Target, ribosomal protein bL9 from Candidatus Taylorbacteria: MKVVLNQDIKGVGKKFEVKDVSDGYACNYLIPNKLAARASSSAIDEASKALSQIETRRKIQEDLVHKNLKSLAGASVIFAEKASERGHLFAGIHEDLIAAEIKKQLGVDLVPSFIFLEKPIKTVGGHEIKIKAKGEEAVVKIIVDRF

Starting design, a 71-residue minibinder: SKEEEEAKRERTRVFVFLDKISEIVKNNPKFQEMIKMLKMMARQKSKKEDFEEIFKLVKELLKEVEEDQNQ

Predicted starting complex, target first:
Amino acid sequence: MKVVLNQDIKGVGKKFEVKDVSDGYACNYLIPNKLAARASSSAIDEASKALSQIETRRKIQEDLVHKNLKSLAGASVIFAEKASERGHLFAGIHEDLIAAEIKKQLGVDLVPSFIFLEKPIKTVGGHEIKIKAKGEEAVVKIIVDRF
Amino acid sequence: SKEEEEAKRERTRVFVFLDKISEIVKNNPKFQEMIKMLKMMARQKSKKEDFEEIFKLVKELLKEVEEDQNQ
């Protein structure tokens, strides 16, 4: 029987997908546990709308980041963090914190997933990160001062 | 220009330090007023040299805050 998934289910499919599964699996496990619903025409339409809205939001976010790449290129973001006398940070700077400081210092909203950081920043001094959207990139300077 | 970008960076550095200090002393009105004063001074300046003087005051404030936290 066909069902609409209410969440990601390993080995079956992703949230809002219409999947053809065995009647027993659907009726005795998926539907009773609210992991899926019968694929009525209204359930399929609602799932299709939800998927379309998610994809539209993702495209809008990517377009906004892309439009801001020129303003981000060569910009600096400054952190003041506690560090050892040798310049080692006690806590690494991750993409979430970098996104928050870009918003605060540069006025650009971006989701951390658009920040490309190989390893958390763990030392004082100058660092570079990349922000990528639509096959283009900008290099942002990260300056870490010892607090 | 290059000089303008350096001045903006130094102003940002002052504000970054002051925001960190503000979180440490969020419940101390006396320190909060000193932070407000230093922020106001930093907003009025446009040259790198001016921010060097302000940053000295920020470091003195940080020293006073650290001493207060030690009882």

The site lay mainly on the target's strands, where Ile78, Ala80 and Ile143 formed a nonpolar surface that extended to Phe147 in a loop. Its polar residues included Glu81 and Asp145 on the strands, and Lys104 and Gln105 on a helix. The binder met this surface with helix 1, assisted by residue 62 of helix 3.

All structures and judgements of binding here came from computation, not experiment. Each step modified the template, meaning the best design so far, and was compared with it.

## Step 1: Lys20→His

Binder Lys20 lay against target Ala80 and Phe147, hydrogen-bonded to the Ala80 backbone and formed a salt bridge with Glu81. The histidine variant was expected to be a far weaker binder. It could not be placed reliably on the target, probably because histidine is too short and too seldom charged to take over these interactions.

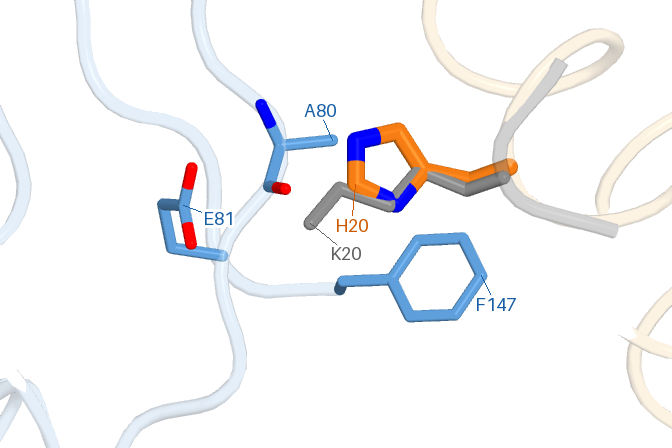
Lys20→His near target Ala80, Glu81 and Phe147, with the old side chain gray, the new one orange and target residues blue. In every panel, a dashed line is a polar contact in that particular model; the text counts only contacts that most of the models share.

## Step 2: Leu57→Met + Leu62→Ile

In binder helix 3, Leu62 touched target Phe147, while Leu57 had no lasting target contact. The pair was superior by the score and entered the template. Ile62 still met Phe147 and Met57 remained off the interface, so the contacts did not explain the gain or show which substitution supplied it.

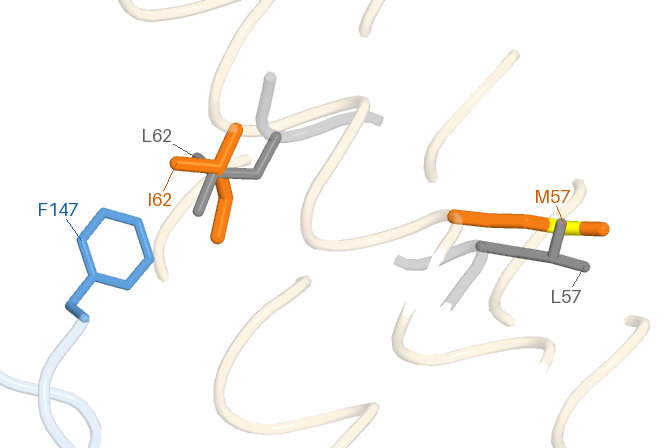
Leu57→Met + Leu62→Ile, with target Phe147.

## Step 3: Phe17→Met + Ile24→Val

Binder Phe17 rested on target Ala80, Asp145 and Phe147, the last of which binder Ile24 also touched. This design was far inferior by the score and had no dependable bound arrangement. Removing an aromatic ring and shortening Ile24 may both have loosened the packing around Phe147.

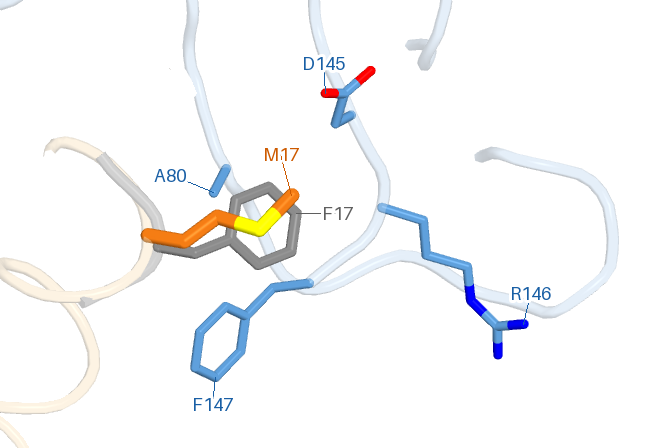
Phe17→Met, overlaid on the template's pose, with target Ala80, Asp145 and Phe147.

## Step 4: Arg9→Tyr + Phe17→Asp

Binder Arg9 grazed target Ile78 and Ile143, and Phe17 covered target Ala80, Asp145 and Phe147. A much weaker binder was expected from these substitutions. No convincing complex emerged. Aspartate would replace a nonpolar ring with a negative charge beside Asp145, a plausible cause, although the tyrosine's effect was not isolated.

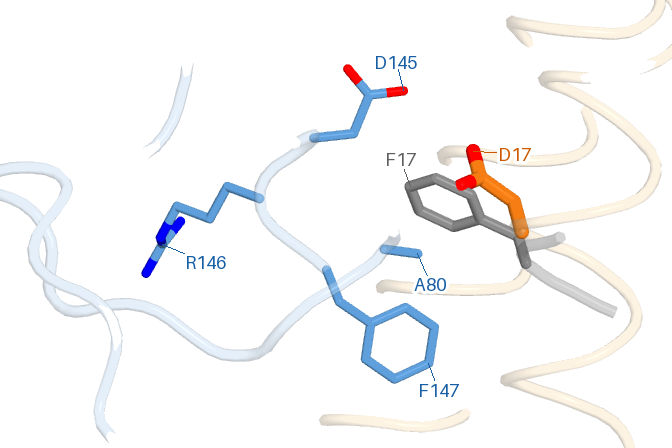
Phe17→Asp, with target Ala80, Asp145 and Phe147.

## Step 5: Thr12→Gln

Binder Thr12 sat against target Ile78 and Gln105. By the score, glutamine was inferior. It kept the Ile78 contact and exchanged packing on Gln105 for a hydrogen bond, which perhaps did not repay the cost of ordering a longer, more flexible side chain.

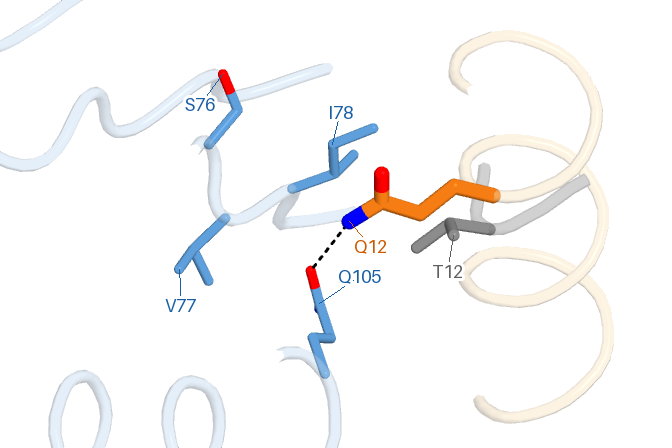
Thr12→Gln beside target Ile78 and Gln105.

## Step 6: Lys2→Arg

Lys2, at the start of binder helix 1, made no persistent contact with the target. The variant was about equal by the score and was not retained. Arginine likewise stayed clear of the target and preserved the charge.

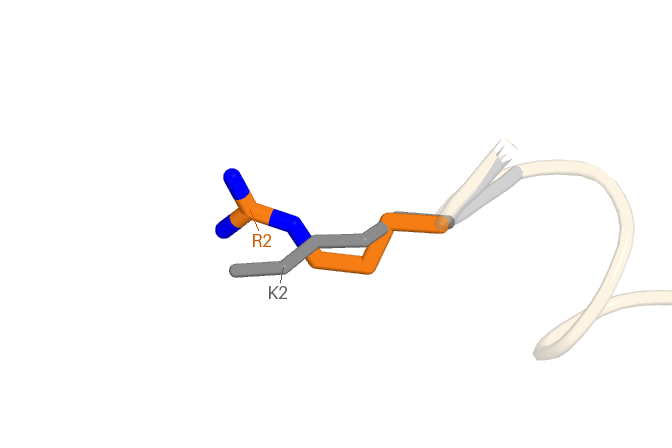
Lys2→Arg, with no target residue near enough to draw.

## Step 7: Arg9→Val + Ile62→Lys

Binder Arg9 only brushed target Ile78 and Ile143, while Ile62 leaned on target Phe147. The result was expected to be a stronger binder and became the template.

Val9 lightly touched target Ser76, Ile78 and Ile143, and Lys62 kept the Phe147 contact. Elsewhere, binder Arg13 reached Ile78, and Phe17 lost contact with target Asp145. Valine may have suited the nonpolar patch, while lysine's aliphatic stem could still serve for packing, but neither could be credited alone.

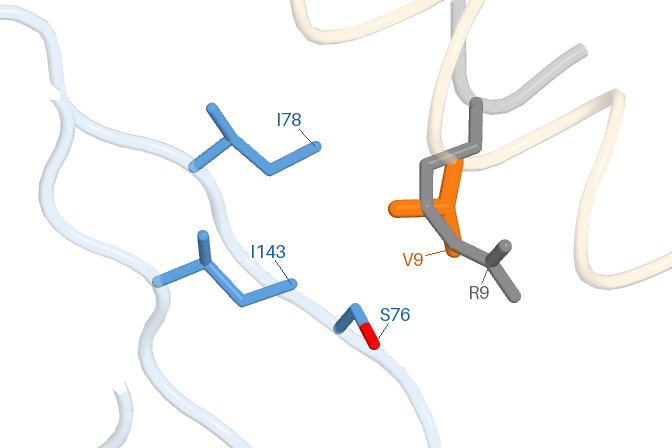
Arg9→Val, with target Ser76, Ile78 and Ile143.

## Step 8: Phe17→Trp

Binder Phe17 now touched target Ala80 and Phe147. Tryptophan was superior by the score and was carried forward. It kept those contacts, extended onto target Asp145 and Arg146, and hydrogen-bonded to Asp145. The broader ring and its NH donor apparently outweighed the packing lost between binder Arg13 and target Ile78, and between binder Val16 and target Phe79 and Ala80.

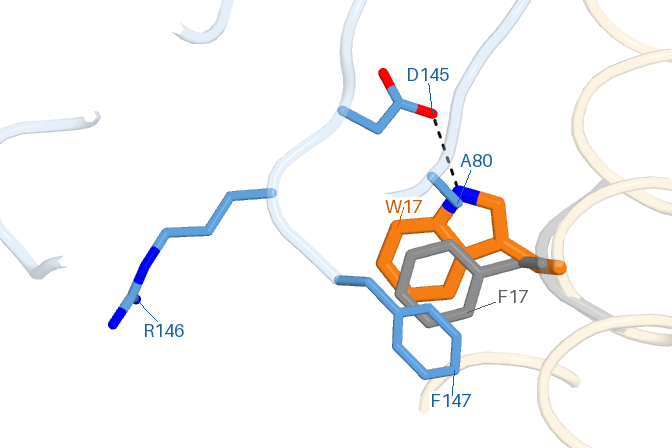
Phe17→Trp among target Ala80, Asp145, Arg146 and Phe147.

## Step 9: Glu5→Arg + Ile24→Leu

Binder Glu5 skimmed target Gly74, Ala75 and Ser76, and Ile24 met target Phe147. Predicted binding was essentially unchanged, so the template stood. Arg5 grazed only Gly74, while Leu24 maintained the Phe147 contact, suggesting that position 5 was peripheral and that position 24 accepted a similar aliphatic residue.

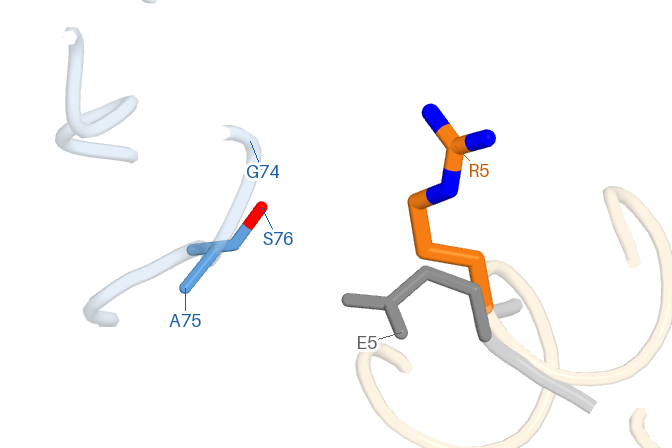
Glu5→Arg near target Gly74, Ala75 and Ser76.

## Step 10: Glu5→Asn + Val16→Phe

Binder Glu5 lay lightly against target residues 74 to 76, and Val16 rested on target Ile78. The variant was expected to be a far weaker binder. Asn5 had no stable contact, and Phe16 spread across target Ile78, Phe79 and Ala80, but binder Lys20 lost its salt bridge to target Glu81. The bulky ring may have shifted the helix enough to break that pairing.

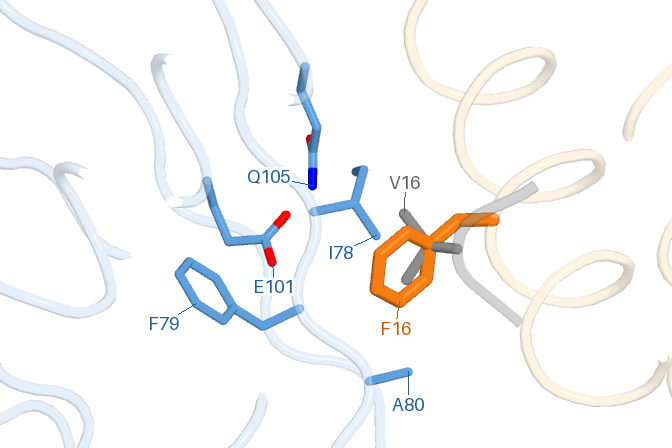
Val16→Phe, with target Ile78, Phe79 and Ala80.

## Step 11: Val16→Glu + Lys62→Tyr

Binder Val16 and Lys62 contacted target Ile78 and Phe147, respectively. By the score, their replacement was far inferior.

Glu16 gained a salt bridge to target Lys104 and a hydrogen bond to Gln105, but left Ile78 and approached the like-charged target Glu101. Tyr62 stayed on Phe147 and hydrogen-bonded to target Lys82, while binder Arg13 regained Ile78. Repulsion and lost nonpolar packing at position 16 possibly outweighed these additions, though Tyr62 may have contributed.

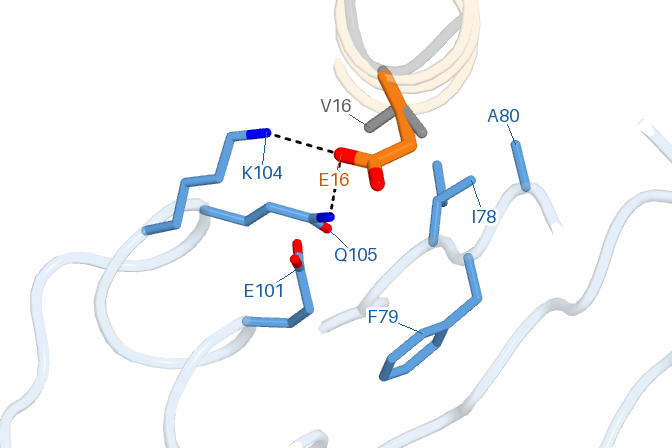
Val16→Glu among target Ile78, Glu101, Lys104 and Gln105.

## Step 12: Arg13→Leu + Lys62→Gln

Binder Arg13 formed a salt bridge with target Asp145, and Lys62 lay along target Phe147. This variant was expected to be a much weaker binder. Its position on the target was uncertain. Both substitutions removed a positive charge, and leaving Asp145 without its ionic partner probably accounted for part of the loss.

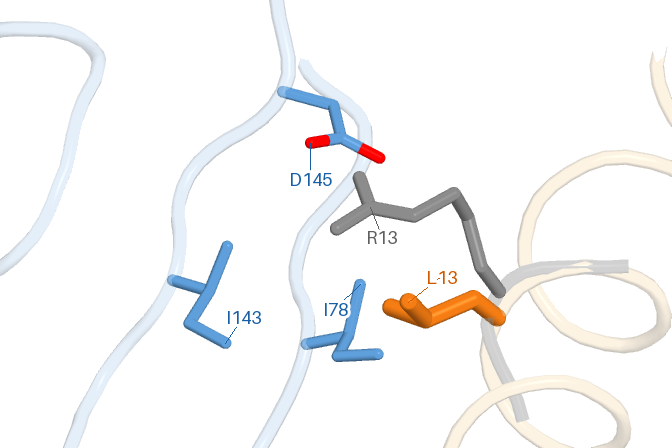
Arg13→Leu, overlaid on the template's pose, with target Ile78, Ile143 and Asp145.

## Step 13: Trp17→His + Ile21→Phe

Binder Trp17 spanned target Ala80, Asp145, Arg146 and Phe147, and Ile21 also touched Phe147. The pair proved far inferior by the score.

His17 retained Ala80 and the hydrogen bond to Asp145 but reached neither Arg146 nor Phe147. Phe21 contacted Phe147, whereas binder Lys62 no longer did. Added packing by binder Arg13 and Val16 did not compensate, suggesting that coverage of Phe147 mattered beyond the hydrogen bond.

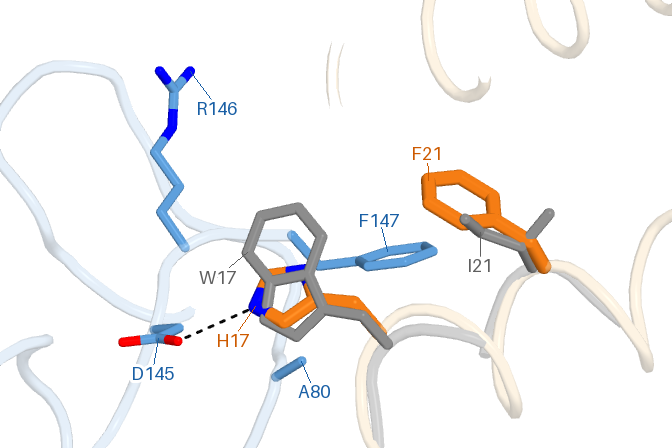
Trp17→His + Ile21→Phe, with target Ala80, Asp145, Arg146 and Phe147.

## Step 14: Val9→Ala

Binder Val9 made glancing contact with target Ser76, Ile78 and Ile143. Alanine was expected to give a weaker binder. It brushed only Ile78, and although binder Val16 picked up target Ala80, valine's light covering of the nonpolar patch appeared to have been useful.

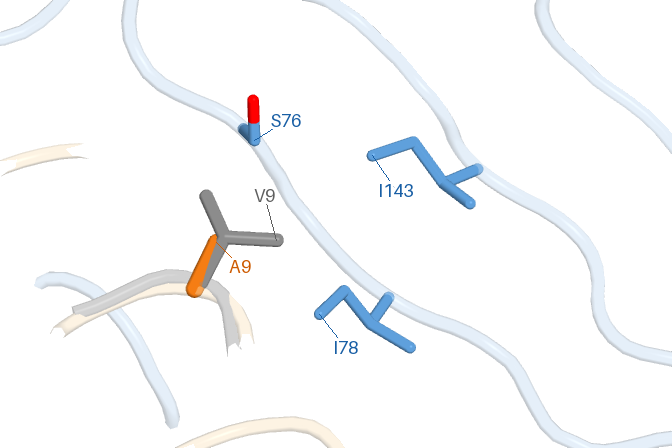
Val9→Ala beside target Ser76, Ile78 and Ile143.

## Step 15: Arg13→Trp

Binder Arg13 paired with the charge of target Asp145. Tryptophan here was far inferior by the score. It lay on target Ile78, Ile143 and Asp145 and hydrogen-bonded to the last, and binder Val16 gained packing. However, the salt bridge disappeared and binder Trp17 lost target Arg146. Extra surface contact seemingly could not replace the charge pair.

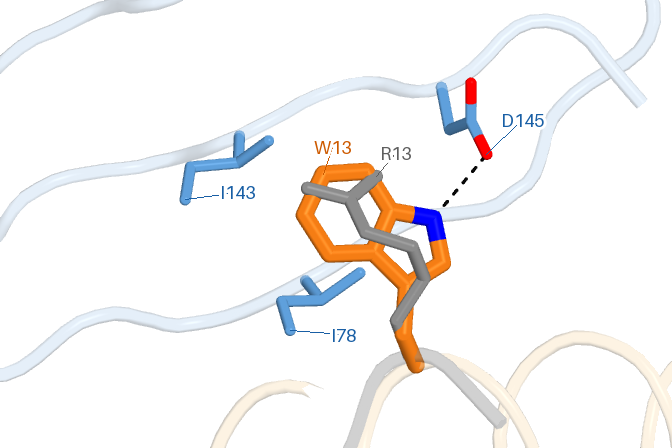
Arg13→Trp, with target Ile78, Ile143 and Asp145.

## Step 16: Lys20→Arg

Binder Lys20 engaged target Ala80, Glu81 and Phe147. Arginine was comparable by the score, and the template kept lysine. The packing, backbone hydrogen bond and salt bridge all persisted. Together with step 1, this suggested a need for a long, positively charged side chain.

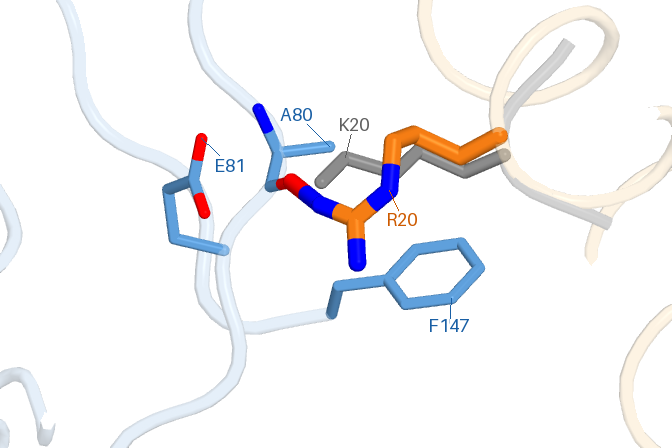
Lys20→Arg near target Ala80, Glu81 and Phe147.

## Step 17: Arg13→Leu

Binder Arg13, the ionic partner of target Asp145, was this time changed to leucine alone. A weaker binder was expected. Leu13 touched Asp145 without balancing its charge, and binder Trp17 lost target Arg146, which probably outweighed new packing by binder Val9 and Val16. The larger loss in step 12 implied that Lys62→Gln had added harm there.

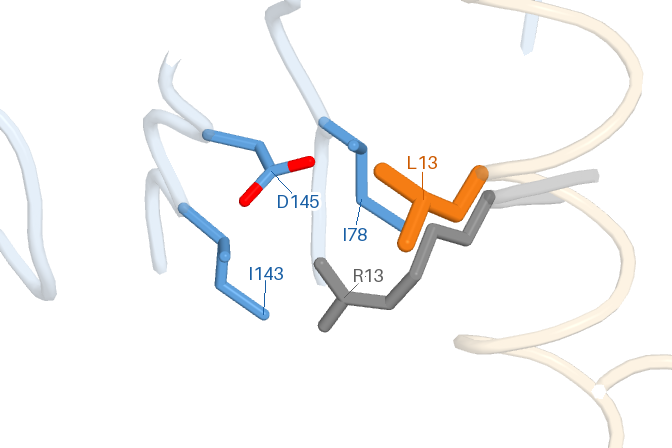
Arg13→Leu, with target Ile78, Ile143 and Asp145.

## Step 18: Gln69→Leu

Gln69, late in binder helix 3, had no sustained target contact. The score hardly moved, and the substitution was not adopted. Leucine also remained outside the interface, which likely explained the lack of effect.

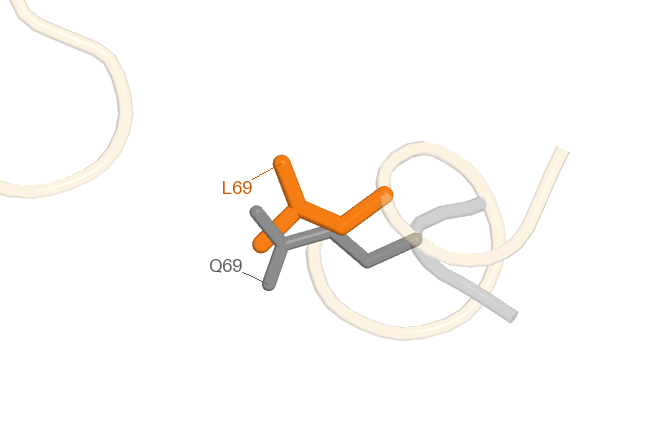
Gln69→Leu, with no target residue close enough to show.

## The final design and the target's preferences

The best design came from step 8 and carried Arg9→Val + Phe17→Trp + Leu57→Met + Leu62→Lys. It was expected to be a far stronger binder than the starting design, and its interface was predicted with confidence.

Final sequence: SKEEEEAKVERTRVFVWLDKISEIVKNNPKFQEMIKMLKMMARQKSKKEDFEEIFKMVKELKKEVEEDQNQ

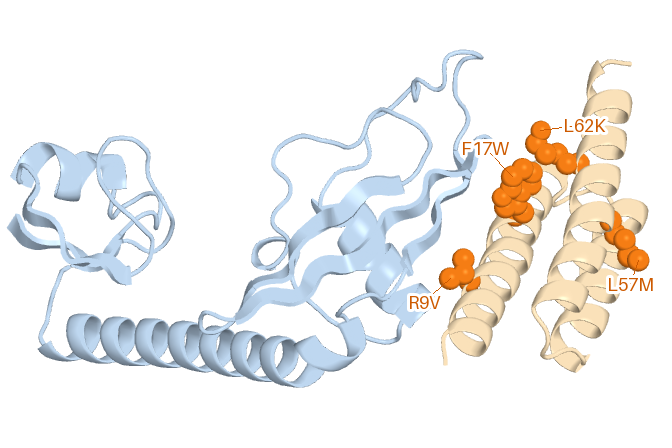
The final complex, with the target pale blue, the binder pale orange and side chains that differ from the start as orange spheres.

The predictions favored a helix combining nonpolar packing with matched charges. Binder position 17 did best with tryptophan, which covered target Ala80, Arg146 and Phe147 and hydrogen-bonded to Asp145. Position 13 preferred arginine opposite Asp145, and position 20 lysine or arginine opposite target Glu81. Compact binder residues Val9, Thr12 and Val16 suited the surface around target Ile78, while binder Ile21, Ile24 and Lys62 packed around target Phe147. Binder Asp19 paired with target Lys104 but was never varied.

The predictions disfavored removing the positive charge at binder position 13 or 20, shrinking Val9 or lengthening Thr12. Smaller residues at 17 and bulky or acidic ones at 16 also fared poorly, though these were tested only in combination. Substitutions at positions 2 and 69 offered no computed gain, and added contacts generally did not make up for losing an established salt bridge.